# Fitting a nanobody to ferrous iron transport protein A

How do you cover exposed leucines and methionines while satisfying the glutamines, arginine and glutamates beside them? That is the problem posed by this site on ferrous iron transport protein A from Pseudomonadota.

Target sequence: MRSLASLKAGQTGTVSGFTREDIVTQRLMQLGVLEGATVDVVRRAPAGDPIEIRILGYMLSLRTAEAETILIDPLDPT

Starting nanobody: DVQLVESGGGLVQPGGSLRLSCAASGDISSIIIMGWYRQAPGKQRELVATIATETYIYYADSVKGRFTISRDNAKNTVYLQMNSLRPEDTAVYYCNAIAVIRPTGVDDYWGQGTLVTVSS

Predicted complex (target, then binder):
């Protein structure tokens, strides 16, 4: 089971859920991070944070702590 | 700017149904996600259901199977069909819309709220 934080730039995954339910994850769901959504990691800063993703055709910038709450089924070819 | 107007709240008996509507107006072309939240007295606002542009839908566990969110893009309106209502569904229901900001980020918009009371 992988989190969104584990994906590299250029990788894609499908949201499978969240590690917890709180104000942070409710905000992510409000922003379209929903089970079944496709997320593309567009870029990561050299330190790995922030993480820029594309979801639902628009761009979000996430902190690592936020991305760690998002569970992913990777779709990226290995 | 985006304006959201909720309607359809009211008093209903347990087991009854209500349909909430949220009409969006203004700069609606930037809206990508709409949803319903509720806040009961003494509790935190909680997410009830969301619907994204690509028809991805979420329901809170407490309402799955009883509530249905839908969106009419031609009318820029989102609906919440609430069936099998229970006293614990009593709350003020708020519509929310998320609009994209360029180059990245979003703005949130909230309606005024509509009261739903489930009581015998």
């Amino acid at each position: 089971m992988r989190s969104l934080a584990s994906l590299k730039a250029g990788q894609t995954g499908t949201v499978s859920g969240f590690t917890r339910e709180d104000i942070v994850t409710q905000r992510l769901m409000q922003l379209g991070v929903l089970e079944g959504a496709t997320v593309d990691v567009v870029r990561r800063a050299p330190a790995g944070d922030p993480i820029e993703i594309r979801i639902l055709g628009y761009m979000l910038s996430l902190r690592t702590a936020e991305a760690e709450t998002i569970l992913i089924d990777p779709l990226d070819p290995t | 700017d985006v304006q959201l107007v909720e309607s359809g709240g009211g008093l209903v008996q347990p087991g009854g149904s209500l349909r909430l509507s949220c009409a969006a107006s203004g700069d609606i072309s930037s809206i990508i996600i709409m949803g319903w939240y509720r806040q009961a007295p003494g509790k935190q606002r909680e997410l009830v259901a969301t619907i994204a542009t690509e028809t991805y839908i979420y329901y809170a566990d407490s309402v799955k199977g009883r509530f249905t969110i839908s969106r009419d893009n031609a009318k820029n309106t989102v609906y919440l069909q609430m069936n099998s209502l229970r006293p614990e569904d009593t709350a003020v229901y708020y519509c929310n819309a998320i609009a994209v900001i360029r180059p990245t980020g979003v703005d949130d918009y909230w309606g005024q709220g509509t009261l739903v009371t489930v009581s015998s």

Every structure and outcome here is computed, not measured. Numbering runs sequentially along each chain, with no antibody scheme. At each step, a script mutates the template, meaning the best design so far. Mutations always belong to the binder.

## Step 1: p.Ile33Met/p.Asp108Tyr

This pair is computed to be strongly unfavorable. In the template, binder Ile33 rests against target Leu31, Gly32 and Leu56, while binder Asp108 forms a salt bridge with target Arg27. Losing that charge pair may matter, but the variant has no reliable placement, and either mutation could be responsible.

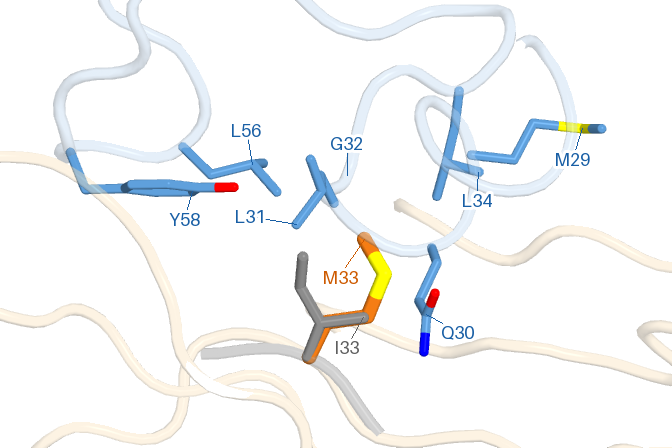
Position 33 in p.Ile33Met, overlaid on the template's pose near target Leu31, Gly32 and Leu56, with the old side chain gray, the new orange and target residues blue. These views use one predicted model apiece and draw its polar contacts as dashes; the text follows the consensus of the predictions, so the two can differ.

## Step 2: p.Asn96Gly/p.Ile98Trp

By the model, this variant is far less likely to bind. Binder Asn96 normally hydrogen-bonds to target Gln30, and binder Ile98 covers target Gln30 and Leu31. Glycine removes the amide, and tryptophan may crowd the helix.

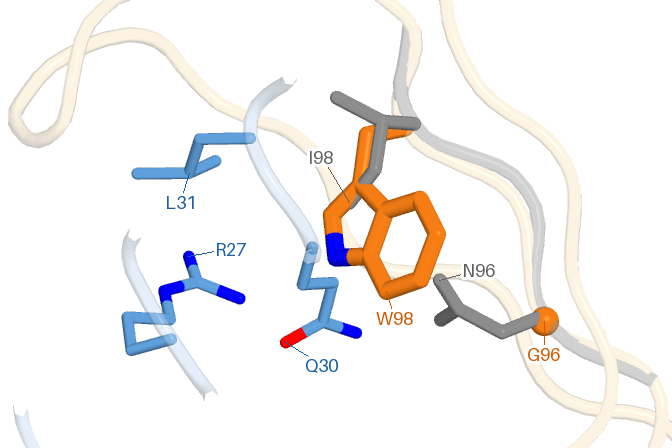
An overlay of p.Asn96Gly/p.Ile98Trp on the template's pose, beside target Gln30 and Leu31.

## Step 3: p.Thr50Asp/p.Glu54Leu

The computed effect is highly unfavorable. Binder Thr50 only grazes target Met29 and Leu34, and binder Glu54 has no consistent partner. Placing a carboxylate near those oily residues is one plausible cost.

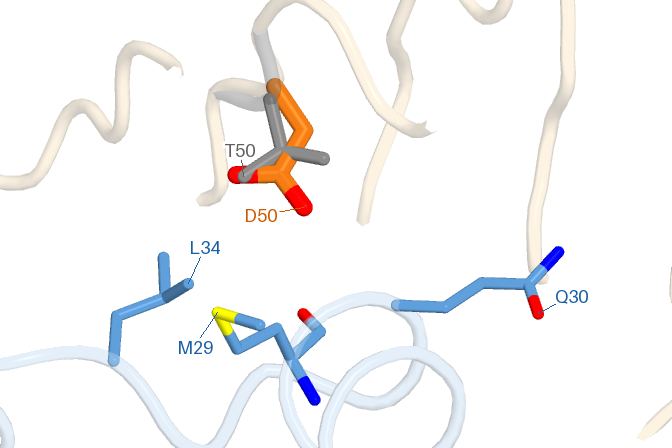
Target Met29 and Leu34, with p.Thr50Asp laid onto the template's pose.

## Step 4: p.Tyr56Leu

The leucine variant is more likely to bind, by the model, and becomes the template. Tyrosine touches target Leu34, Gly36, Ala37 and Leu56; leucine keeps only Gly36 and Ala37. The backbone hydrogen bond between binder Gly105 and target Met59 also disappears, so the contacts do not explain the gain.

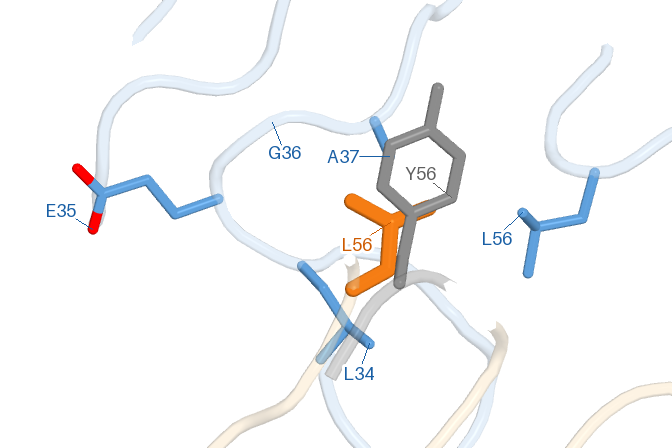
The p.Tyr56Leu site beside target Gly36 and Ala37.

## Step 5: p.Leu56Phe

Restoring a ring is computed to be unfavorable, so leucine stays. Phenylalanine regains target Leu56, and binder Gly105 recovers its bond, but binder Leu47 loses a backbone hydrogen bond to target Gln26. With both aromatics trailing leucine, this spot seems to suit a smaller aliphatic group.

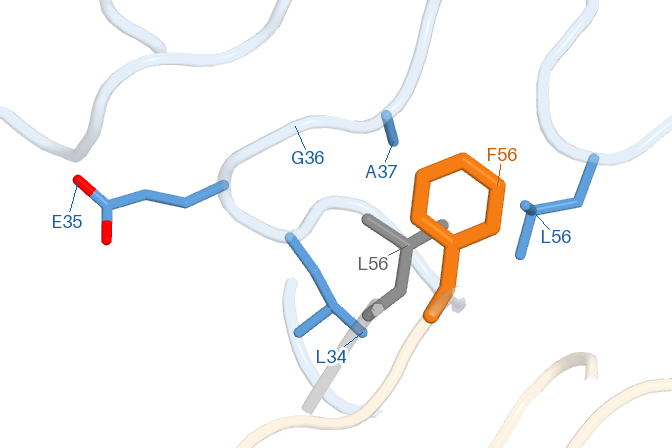
The p.Leu56Phe site with target Gly36, Ala37 and Leu56.

## Step 6: p.Tyr58Glu

Binding becomes much less likely, by the model. Binder Tyr58 lies against target Met29, whereas the glutamate variant finds no convincing fit. Methionine pairs well with aromatic rings, and a carboxylate is probably a poor substitute.

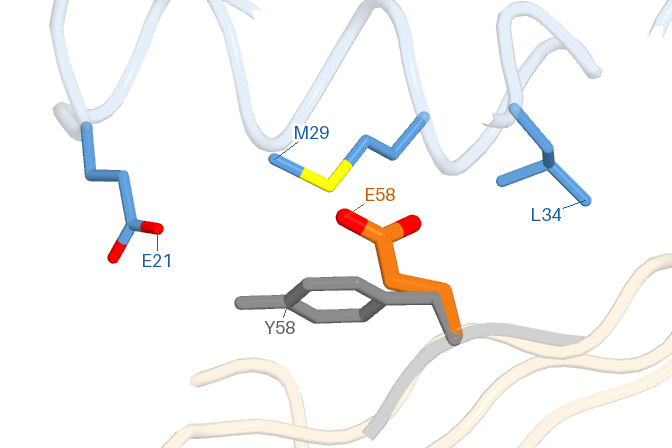
An overlay of p.Tyr58Glu on the template's pose, near target Glu21 and Met29.

## Step 7: p.Ala52Leu/p.Tyr58Asp/p.Thr104His/p.Asp108Ser

Together, these are computed to be strongly unfavorable. In the template, binder Ala52, Tyr58 and Thr104 meet target Leu56, Met29 and, faintly, Met59, while binder Asp108 engages target Arg27 and Gln30. With no trustworthy structure for the variant, blame cannot be divided.

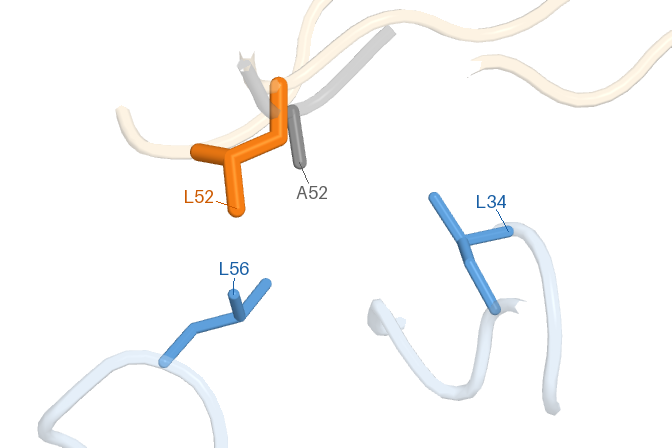
Target Leu34 and Leu56, with p.Ala52Leu laid onto the template's pose.

## Step 8: p.Tyr58Asn

This variant is less likely to bind, by the model. Asparagine only brushes target Met29 and Leu34. Contacts shift elsewhere too: target Gln30 gains binder Trp110 but loses packing from binder Ile98 and a hydrogen bond from binder Tyr37. Since a neutral replacement also falls short, tyrosine's packing probably matters.

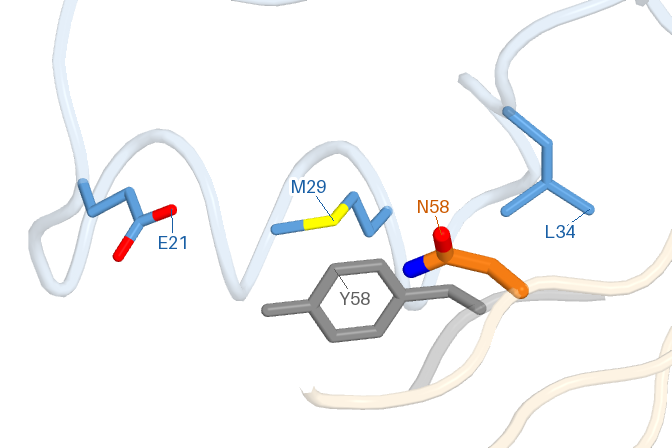
The p.Tyr58Asn site near target Met29 and Leu34.

## Step 9: p.Ile32His/p.Tyr58Trp/p.Ile98Ala/p.Asp108Glu

The combination is computed to be very unfavorable. It alters the binder's partners for target Tyr58, Met29, Leu31 and Arg27, respectively, and no dependable complex emerges. Keeping a ring at binder position 58 and an acid at 108 is not enough in this company.

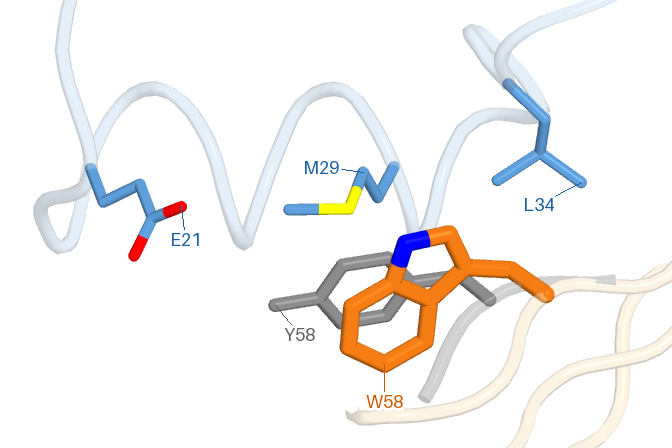
The p.Tyr58Trp mutation beside target Glu21, Met29 and Leu34.

## Step 10: p.Asp108Trp

By the model, this single mutation makes binding far less likely. Aspartate offers a salt bridge to target Arg27 and a hydrogen bond to target Gln30. Tryptophan cannot pair with arginine's charge in the same way, and its bulk may add to the trouble.

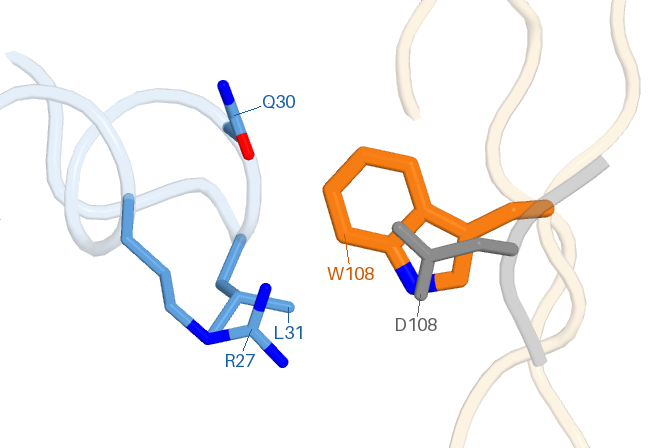
The p.Asp108Trp site with target Arg27 and Gln30.

## Step 11: p.Val100Lys/p.Val106Tyr

This pair is computed to be favorable and is carried forward. Both valines touch target Tyr58, as do their replacements. Binder Tyr106 also reaches target Leu31 and Leu60 and hydrogen-bonds to target Arg27. That wider coverage may outweigh the hydrogen bonds that binder Tyr37 and Asp108 lose to target Gln30, though neither mutation is tested alone.

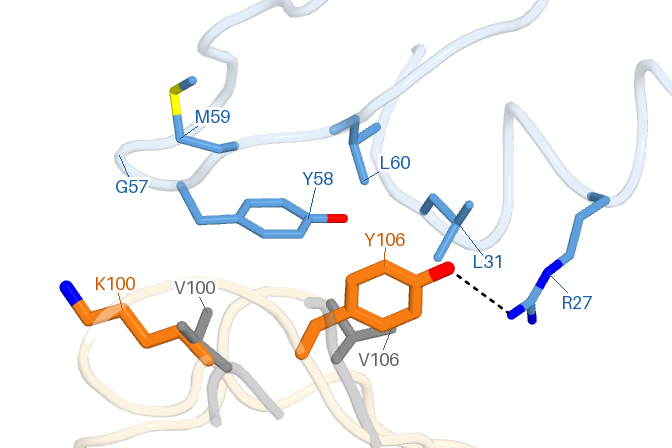
Target Arg27, Leu31, Tyr58 and Leu60 around p.Val100Lys/p.Val106Tyr.

## Step 12: p.Ile32Asp/p.Asp108Ala

The result is much less likely to bind, by the model. Binder Ile32, which leans on target Leu56 and Tyr58, becomes charged, while the acid facing target Arg27 vanishes. Either mismatch could explain why no clear pose emerges.

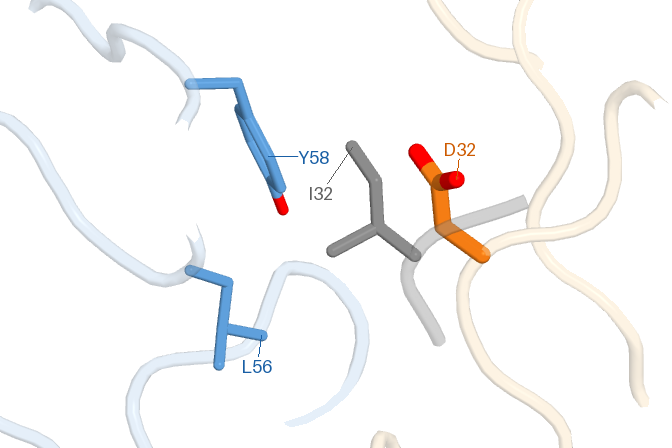
The p.Ile32Asp mutation beside target Leu56 and Tyr58.

## Step 13: p.Ile32Val/p.Ile33Val

Trimming both isoleucines is computed to be favorable, giving a new template. Binder Val32 keeps target Tyr58 but releases target Leu56, and binder Val33 only skims the surface. Meanwhile, binder Thr104 settles against target Met59 and Leu60, and binder Gly105 regains its backbone bond. Smaller CDR1 side chains may let the CDR3 loop sit closer.

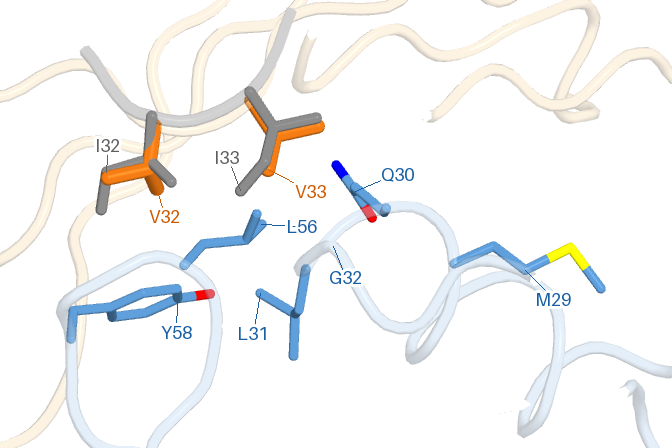
Target Leu31, Leu56 and Tyr58 around p.Ile32Val/p.Ile33Val.

## Step 14: p.Thr55Gly/p.Arg102Gly/p.Pro103Tyr/p.Thr104Tyr

This set leaves the nanobody less likely to bind, by the model. Binder Thr104 hydrogen-bonds to target Glu52 and contacts target Met59 and Leu60, whereas tyrosine merely grazes Met59. Binder position 103 stays marginal, and 55 and 102 make no lasting contact, although glycines could loosen their loops.

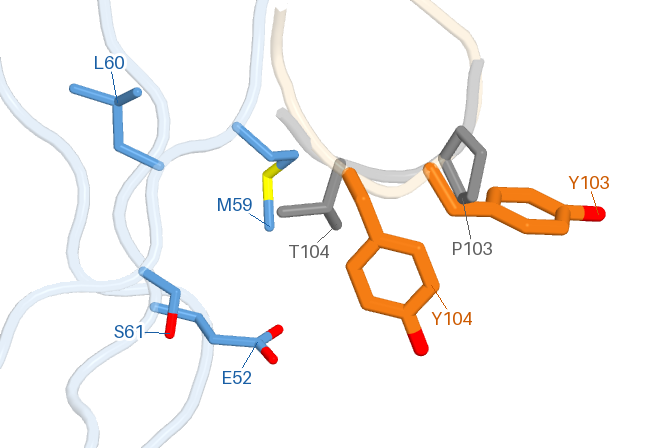
Target Glu52, Met59 and Leu60 beside p.Pro103Tyr/p.Thr104Tyr.

## Step 15: p.Ile57Gly/p.Asn96Tyr/p.Thr104Val/p.Tyr106Gln

These mutations are computed to be favorable, and all enter the template. Binder Tyr96 stays against target Gln30, now hydrogen-bonding to its backbone. Binder Val104 keeps target Met59 and Leu60 without threonine's hydrogen bond, binder Gln106 retains only target Leu31, and binder position 57 still just brushes target Leu34. The contacts mostly thin out, leaving the gain unexplained.

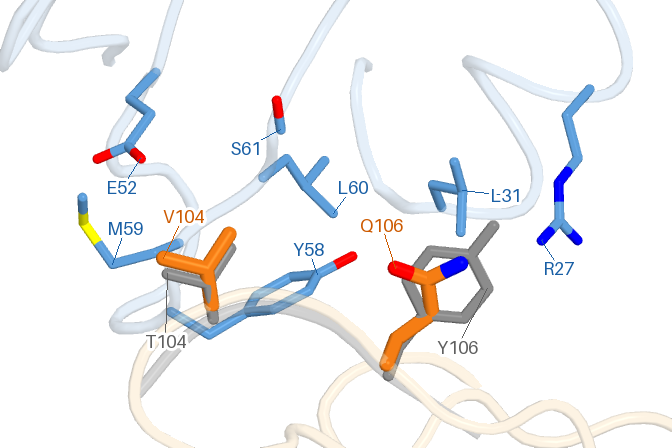
Target Leu31, Met59 and Leu60 around p.Thr104Val/p.Tyr106Gln.

## Step 16: p.Tyr96Asn/p.Pro103Leu

By the model, binding is far less likely. The binder gives up its tyrosine on target Gln30 and a proline lightly touching target Met59. Asparagine serves in earlier templates, so the cause may be its changed surroundings or the loss of proline's stiffness.

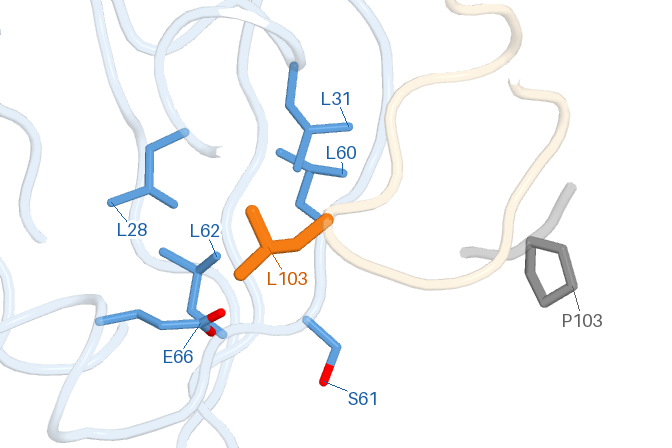
An overlay of p.Pro103Leu on the template's pose, near target Leu60, Ser61 and Leu62.

## Step 17: p.Thr50Gly

Removing this side chain is computed to be strongly unfavorable. Binder Thr50 now sits against target Leu34, and the variant cannot be placed reliably. Glycine may leave a gap or weaken the binder's own strand.

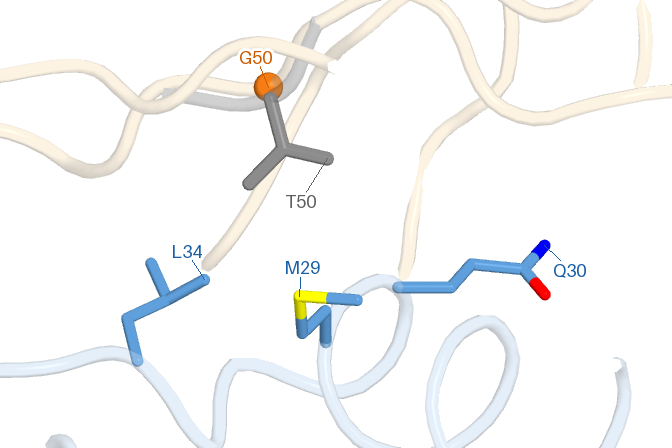
Target Met29 and Leu34, with p.Thr50Gly laid onto the template's pose.

## What this target wants

The best design comes from step 15 and is far more likely to bind than the starting nanobody, by the model. It carries p.Ile32Val/p.Ile33Val/p.Tyr56Leu/p.Ile57Gly/p.Asn96Tyr/p.Val100Lys/p.Thr104Val/p.Val106Gln.

Final sequence: DVQLVESGGGLVQPGGSLRLSCAASGDISSIVVMGWYRQAPGKQRELVATIATETLGYYADSVKGRFTISRDNAKNTVYLQMNSLRPEDTAVYYCYAIAKIRPVGQDDYWGQGTLVTVSS

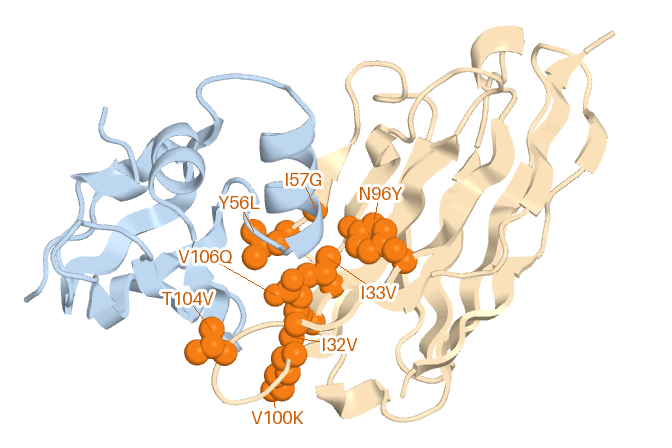
The final complex, with the target pale blue, the binder pale orange and side chains that differ from the start as orange spheres.

Along the target's helix, the predictions favor an acid, binder Asp108, opposite target Arg27, and the ring of binder Tyr58 on target Met29. Binder Tyr37 and Tyr96 supply hydrogen bonds to target Gln30, with binder Ile98 packed alongside.

Elsewhere they favor modest side chains: binder Thr50 on target Leu34, binder Leu56 on target Gly36 and Ala37, and valines at binder positions 32 and 33. Binder Val104 and the Gly105 backbone hold the strand at target Met59, while binder Val32 and Lys100 meet target Tyr58. Several of these choices are supported only in combination.

The predictions disfavor aromatics at binder position 56, acids or a short amide at 58, and glycine at 50. Every variant that replaces binder Asp108 also fares far worse, although only tryptophan is tested alone.